The target was the DAHP synthase ferredoxin-like domain-containing protein from Prosthecochloris, possibly just one domain of it.

Target sequence: MGLENFIVQVNNRCSRQEFASIIDNVRKAGGEIVAQLPDQSTLIITIESSLKKQIEAMPLVELVGGIRIQPKPLRRIQVRQRSTQ

Starting binder: SNLELKLSLRRENGKVVLIQIVNGTTLTFIENEKGREVKSFRDADGRLVIVDVVMTLDSDGDPHITVIIPIEQN

Co-folded model of the target and the binder:
């Protein structure tokens, strides 16, 4: 299968040590941490999609979803002229 | 331009809820039948920011979320 990005929501009452332990366990499972959002108790990770359920089973992990953050070119008229220069 | 994006995900009343904070503005997207919501706001510079969320559930009930965020083309 392939590497996919997941958003991992952890119990919002987790300690900093518990959050760090989850990060360590993701890495041990072969995942990469894309973003740490400790104030939201949330991680964005990259891991083989076949390993998603292993992440879901970790203590304090409440919800795991696939996530893709996708840039969108602005559709409106692109103006090359820099009138404010 | 750098967008600061913070995300959290929860289940509320049986529905998946995505909470985004985009440059300090909170946007909430609740799982719905359409599977998509578009929200907009003006940032501190007066720019219109449009955020598009597609949220579907797989056969196990797990969410799959695409967040579409504008970027400047220069």
């Amino acid at each position: 299968m392939g590497l996919e990005n997941f958003i991992v929501q952890v119990n919002n009452r987790c300690s900093r040590q518990e959050f760090a332990s989850i990060i360590d366990n993701v890495r041990k499972a072969g995942g990469e941490i894309v973003a740490q959002l400790p104030d939201q108790s949330t991680l964005i990770i990259t891991i083989e999609s076949s390993l998603k359920k292993q992440i879901e089973a970790m203590p304090l992990v409440e919800l795991v979803g696939g996530i893709r953050i996708q840039p969108k070119p602005l559709r409106r008229i692109q103006v090359r002229q820099r009138s404010t220069q | 331009s750098n967008l600061e994006l913070k995300l959290s995900l929860r289940r509320e009343n049986g529905k998946v809820v995505l909470i985004q904070i985009v440059n300090g503005t909170t946007l909430t997207f609740i799982e719905n039948e359409k599977g998509r919501e578009v929200k907009s706001f003006r940032d501190a510079d007066g720019r219109l920011v449009i955020v598009d969320v597609v949220m579907t559930l797989d056969s196990d009930g797990d969410p799959h979320i695409t967040v579409i965020i504008p970027i400047e083309q220069n």

All structures and binding outcomes described here were computed, and none was measured.

The first round made I65→Y + I71→G in the binder's sixth strand. I65 had made backbone hydrogen bonds with target G66 and R68, while I71 had paired with the backbone of target K72 and rested against target P71. Predicted binding fell sharply. The variant could not be placed reliably on the target, so no contacts showed which change was responsible.

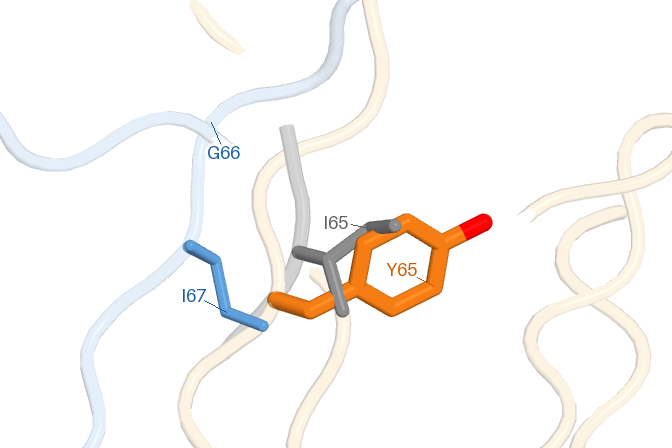
I65→Y near target G66 and I67, with the old side chain gray, the new one orange and target residues blue. Throughout, dashed lines are the polar contacts of just the one model drawn; the text follows the consensus of the predictions, so the two can differ.

Round two tried L18→V + I69→T. Binder L18 had grazed target I7, and binder I69 had paired with the backbone of target Q70 and K72. Modeled affinity was far below that of the baseline, still the starting design, and no dependable pose emerged. Both changes removed hydrophobic bulk, which may have weakened the fold or the interface.

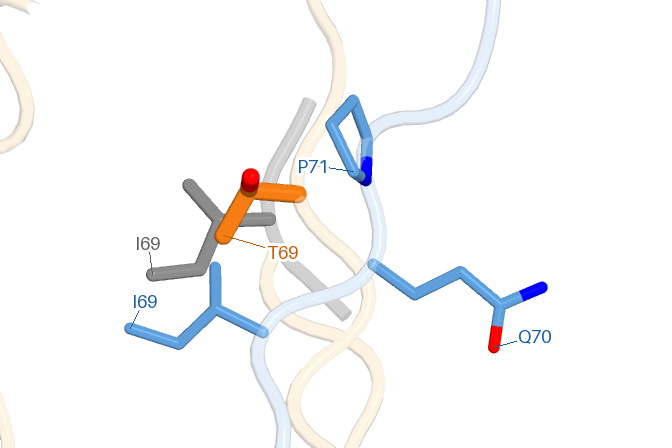
Binder I69→T beside target I69, Q70 and P71.

Next came V67→Y + Q73→E. V67 had hydrogen-bonded to the backbone of target R68 and Q70, and Q73 had lain against target P73. The pair seemed to hurt predicted binding. Y67 kept the backbone bonds and reached target I67, but E73 only brushed P73. Binder H64, I65 and I69 gained packing, while binder L5 lost target I69. The larger ring may have rearranged the interface at the first strand's expense.

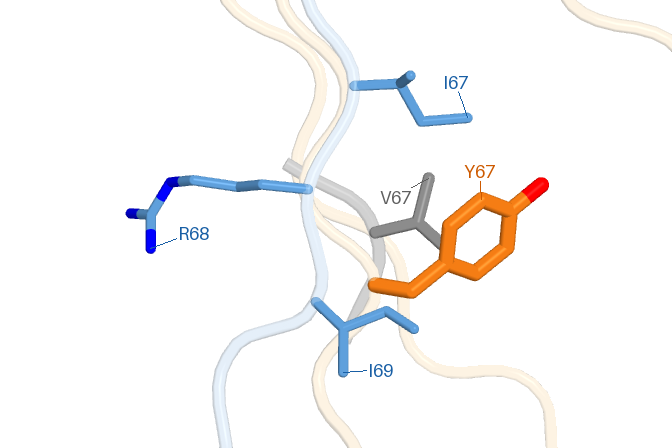
V67→Y with target I67, R68 and I69.

In round four, H64→Y + V67→L replaced the same valine and a histidine that lay against target G66. The modeled complex suggested much looser binding. Y64 still met G66, and L67 kept its backbone bonds while adding contact with target I69, so the contacts did not explain the loss. Possibly the strand preferred a β-branched residue at 67.

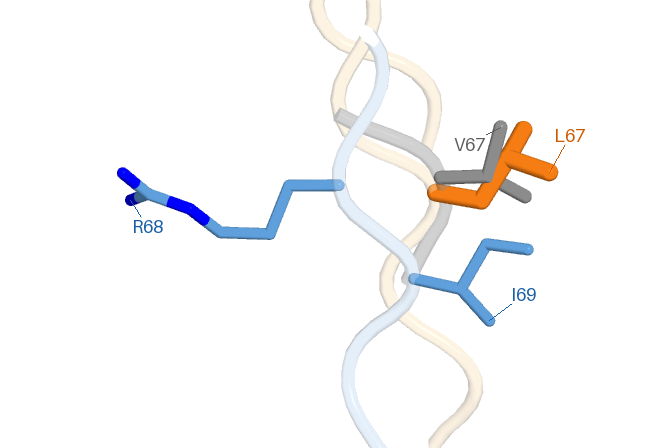
V67→L next to target R68 and I69.

Round five brought L7→M + V54→Y. In the binder's first strand, L7 had packed against target I7 and made a backbone hydrogen bond to target T42; V54, in the fifth, had no lasting contact. Against the baseline, the pair improved predicted binding, and both changes were carried forward. M7 kept the T42 bond and packed against target I67 and I69 in place of I7, while binder H64 lost target G66. Flexible methionine may have suited that hydrophobic patch, though Y54, still off the interface, could have helped through the fold.

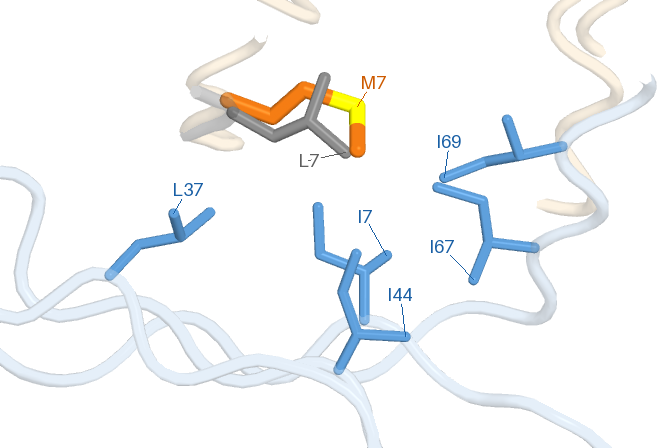
L7→M among target I7, L37, I44, I67 and I69.

On this new baseline, I19→T + E31→D altered a second-strand residue and a loop residue, neither in regular contact with the target. Predicted binding was essentially unchanged, and the pair was not kept. Binder I65 gained contact with target I67, but the new side chains stayed off the interface, probably why they mattered little.

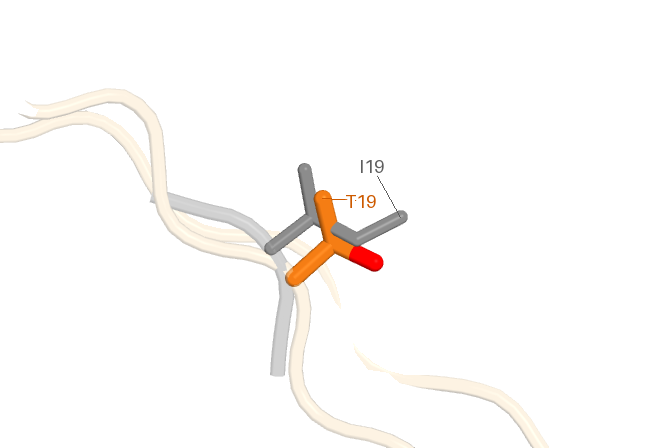
I19→T, with no target residue close enough to draw.

Round seven made L48→D + M55→F in the fifth strand, where neither residue had steadily touched the target. Computed affinity dropped far below the baseline. The replacements made no steady contact either, and binder T66 gained packing against target R68, so the interface offered no explanation. A new charge or a bulky ring may have disturbed the binder's own packing.

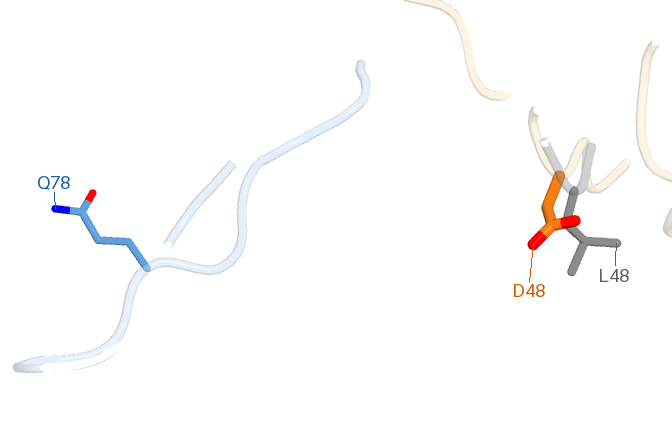
L48→D near target Q78.

K6→M + I69→Y followed. K6 had rested on target Q40, and binder I69 had paired with target Q70 and K72. The changes appeared to hurt predicted binding badly. M6 scarcely reached Q40, whereas Y69 kept its backbone bonds and packed against target I69. Binder M7 and I65 also gained contacts, with target I7 and I67 respectively. Either the weakened Q40 contact or a ring in the paired strand might have outweighed those gains.

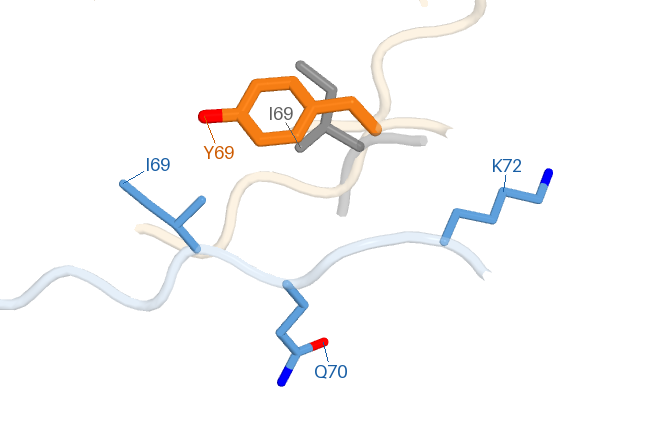
Binder I69→Y with target I69, Q70 and K72.

Round nine combined R11→A + L48→F. R11, in the first strand, had leaned on target L63, while L48 had no steady partner. The model suggested much looser binding and found no convincing pose. Alanine presumably could not cover L63 as arginine's long chain had, but position 48 had now changed in two poor variants and was equally suspect.

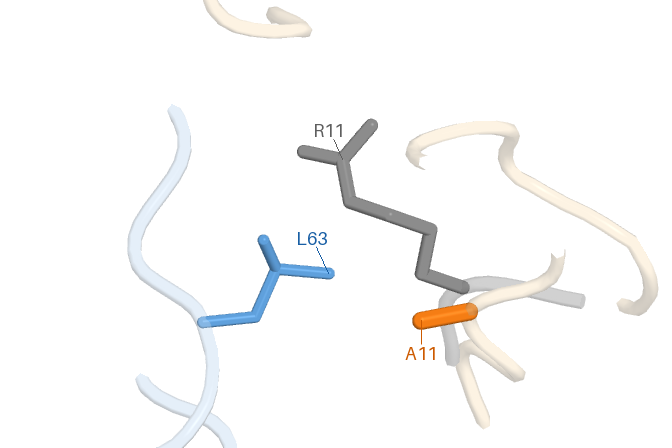
R11→A near target L63, with the variant laid onto the earlier design's pose.

In round ten, R47→Y + I65→Q changed a fifth-strand arginine without lasting target contact and the isoleucine paired with target G66 and R68. Judged against the baseline, predicted binding was greatly diminished, and the binder's placement was uncertain. Both substitutions at 65 had now accompanied a lost pose, hinting that β-branched isoleucine supported the pairing, though neither was tested alone.

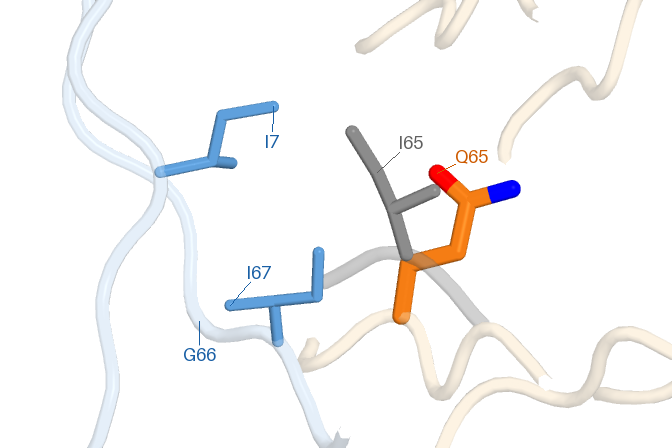
I65→Q beside target I7, G66 and I67.

Then came M7→Q + D45→W. M7 had packed against target I67 and I69 and bonded to target T42; D45 sat in a loop with no regular contact. Predicted binding was severely reduced, with no trustworthy complex. A polar amide would plausibly be costly among those isoleucines, although the tryptophan could also have upset its loop.

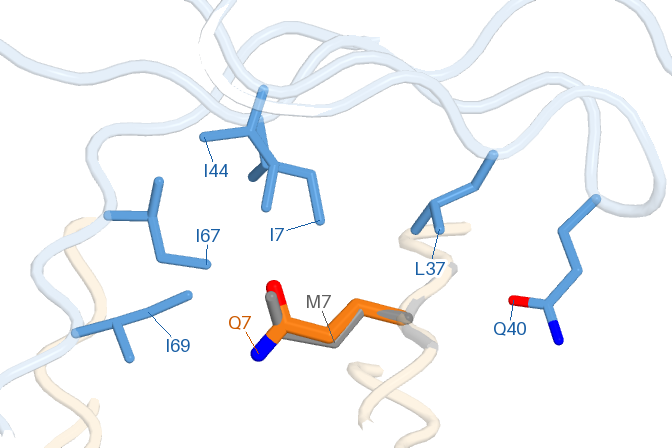
M7→Q amid target I7, L37, Q40, I44, I67 and I69.

Round twelve made I71→Q + E72→H at the end of the sixth strand. I71 had contacted target P71 and the backbone of target K72, and E72 had lain against target L74. Modeled affinity roughly matched the baseline, which was retained. Q71 only skimmed target P71, K72 and P73, H72 had no stable contact, and binder P70 lost L74. These peripheral contacts apparently contributed little in this design.

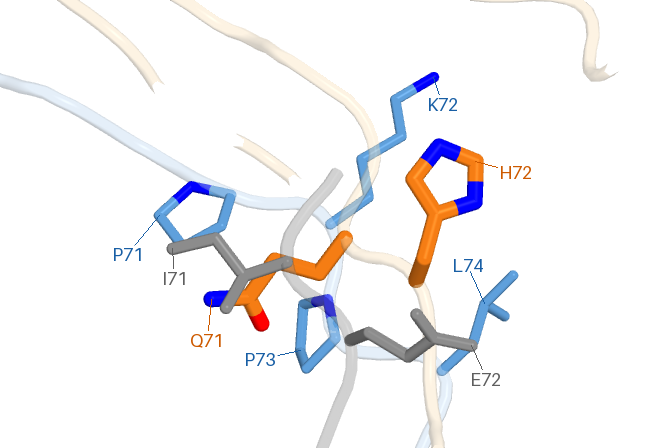
I71→Q + E72→H alongside target P71, K72, P73 and L74.

L9→T + V67→W came next. L9 had packed against target I7 and L63, with a backbone hydrogen bond to target Q9, and V67 had paired with target R68 and Q70. In the prediction, the changes did considerable harm, leaving no reliable pose. Threonine may have covered the hydrophobic patch poorly, and tryptophan continued the pattern of larger residues at 67 appearing in weaker variants.

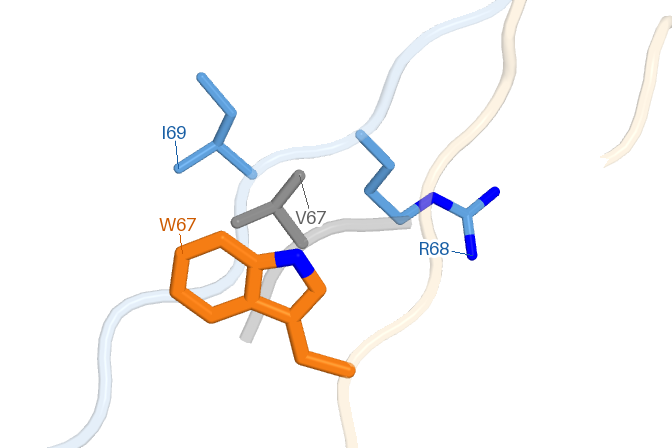
V67→W near target R68 and I69, with the variant superposed on the earlier design's pose.

Round fourteen tried L9→A + R47→S, shortening the leucine that covered target I7 and L63 and the arginine outside the interface. The calculation pointed to far looser binding and could not settle on a complex. That fitted a need for hydrophobic bulk at 9, though a structural role for R47 would also have fitted.

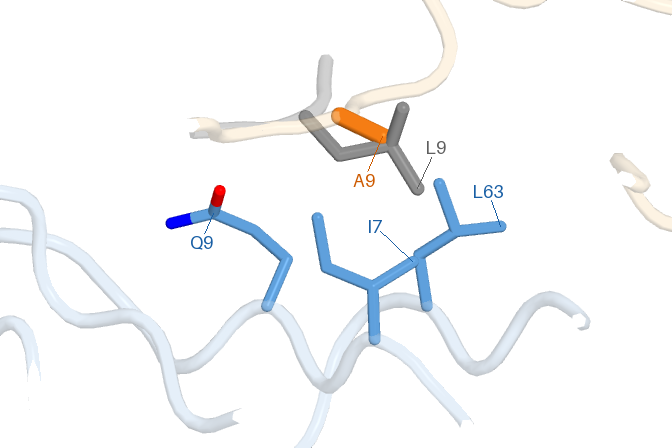
L9→A with target I7, Q9 and L63.

In round fifteen, M7→A + I68→T replaced the methionine lying on target I67 and I69 and an isoleucine lying on target Q70 and K72. Relative to the baseline, expected binding was much diminished. A7 retained only the backbone bond to target T42. T68 hydrogen-bonded to Q70 and still touched K72, while binder T66 and V67 gained packing against target R68 and I69 respectively. Lost hydrophobic surface at either changed position could have been the cause.

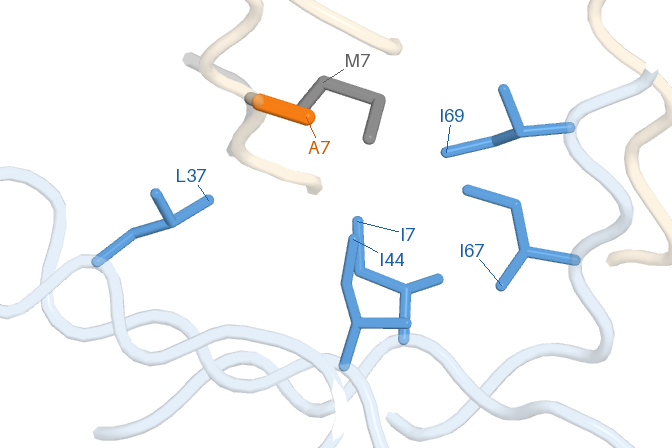
M7→A among target I7, L37, I44, I67 and I69.

Round sixteen made L5→A + D62→E. L5, in the first strand, had touched target I69; D62, in the sixth, had formed a salt bridge with target K52 near the like-charged target E56. Predicted binding dropped steeply, and the pose became indeterminate. Alanine may have uncovered I69, or the longer glutamate may have placed its charge less favorably between K52 and E56.

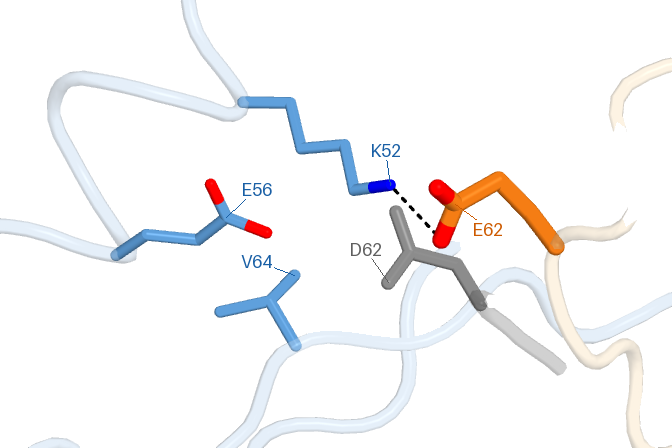
D62→E near target K52, E56 and V64.

Q20→L + P70→L followed. Binder Q20, in the second strand, had no steady contact, and P70, in the sixth, had rested on target L74. Computed affinity rose, and this variant became the baseline. L70 packed against both target K72 and L74. Binder L3 gained target P71 and M7 gained target I7, while binder I68 and I71 lost their packing on target K72 and P71 respectively. Replacing proline restores a backbone NH and may have regularized the strand, though L20, still off the interface, could have contributed.

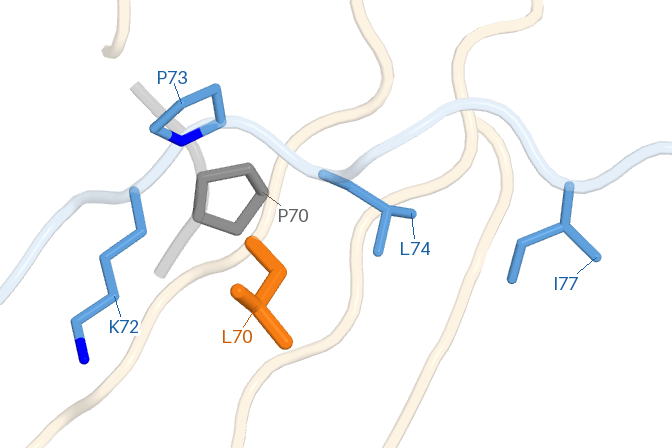
P70→L beside target K72, P73, L74 and I77.

Round eighteen tried S8→Y + D62→W. S8 had lightly brushed target I7, Q9, Q40 and T42, and D62 had held its salt bridge to target K52. The pair seemed very damaging to predicted binding. Y8 packed against Q40, and W62 against target K52, E56 and V64; binder L9 gained packing on Q9, while L70 lost target K72. The added surface probably did not repay the lost salt bridge, although the tyrosine may have shared the blame.

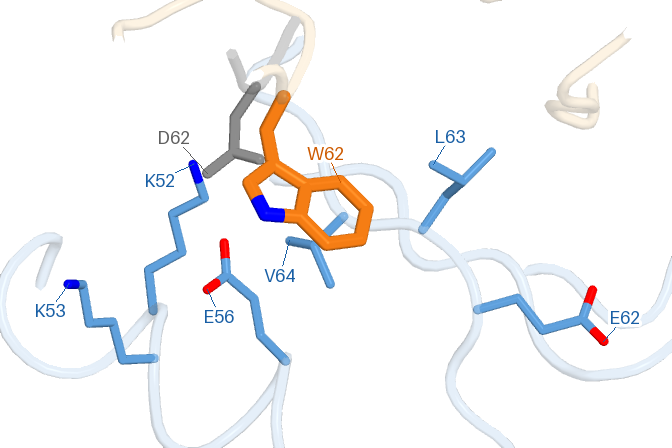
D62→W with target K52, K53, E56, E62, L63 and V64.

Round nineteen made M7→A + I71→L. M7 by then packed against target I7, I44, I67 and I69, and I71 paired with the backbone of target K72 and L74. The modeled complex suggested little change in binding, and the baseline stayed. Both positions kept their backbone bonds, but A7 lost its packing; binder V67 gained target I69 and binder I68 lost target Q70. The contacts did not explain this tolerance. Either I68→T had driven the loss in round fifteen, or the newer leucines compensated for the missing methionine.

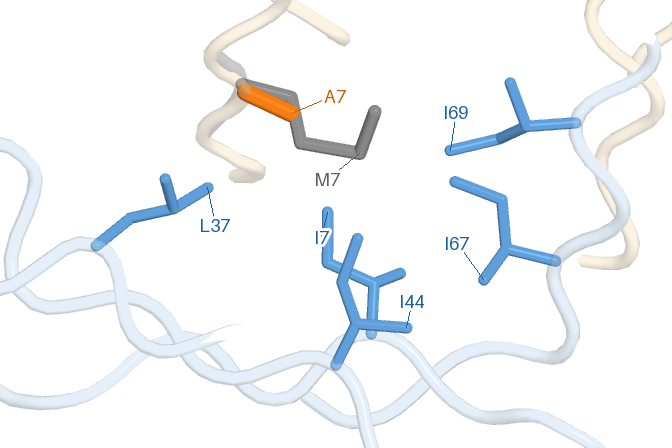
M7→A facing target I7, L37, I44, I67 and I69.

The best design carried L7→M + V54→Y + Q20→L + P70→L and was predicted to bind far better than the start.

Final binder: SNLELKMSLRRENGKVVLILIVNGTTLTFIENEKGREVKSFRDADGRLVIVDVYMTLDSDGDPHITVIILIEQN

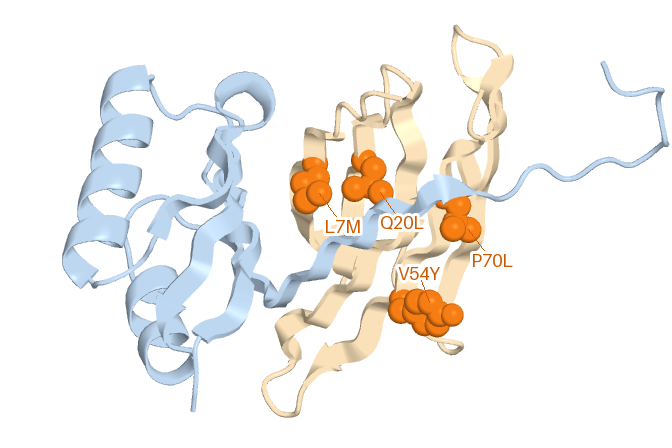
The whole final complex, with the target pale blue, the binder pale orange and side chains that differ from the start as orange spheres.

Overall, the predictions favored a binder strand whose positions 63, 65, 67, 69 and 71 paired with the target backbone from G66 to L74. The β-branched residues I65, V67 and I69 were best retained: every variant replacing one fared worse, including all those with aromatics there. Binder position 71 was more forgiving, accepting glutamine or leucine, though the glycine variant did poorly. Leucine in place of proline at 70, against target K72 and L74, accompanied one of the gains.

They also favored hydrophobic cover from the binder's first strand, with L5 on target I69, L9 on target I7 and L63, and the long chain of R11 on L63. Methionine at 7 suited the target's isoleucine cluster but was not indispensable. Binder aspartates 58, 60 and 62 complemented target K52 and K53, and both variants replacing D62 fared badly.

The predictions argued against shrinking L5 or L9, adding bulk merely to gain contacts, or treating L48 as free to vary; it and binder I50 ultimately packed against target L74. Because every round changed two residues, each preference at a single position remained an inference.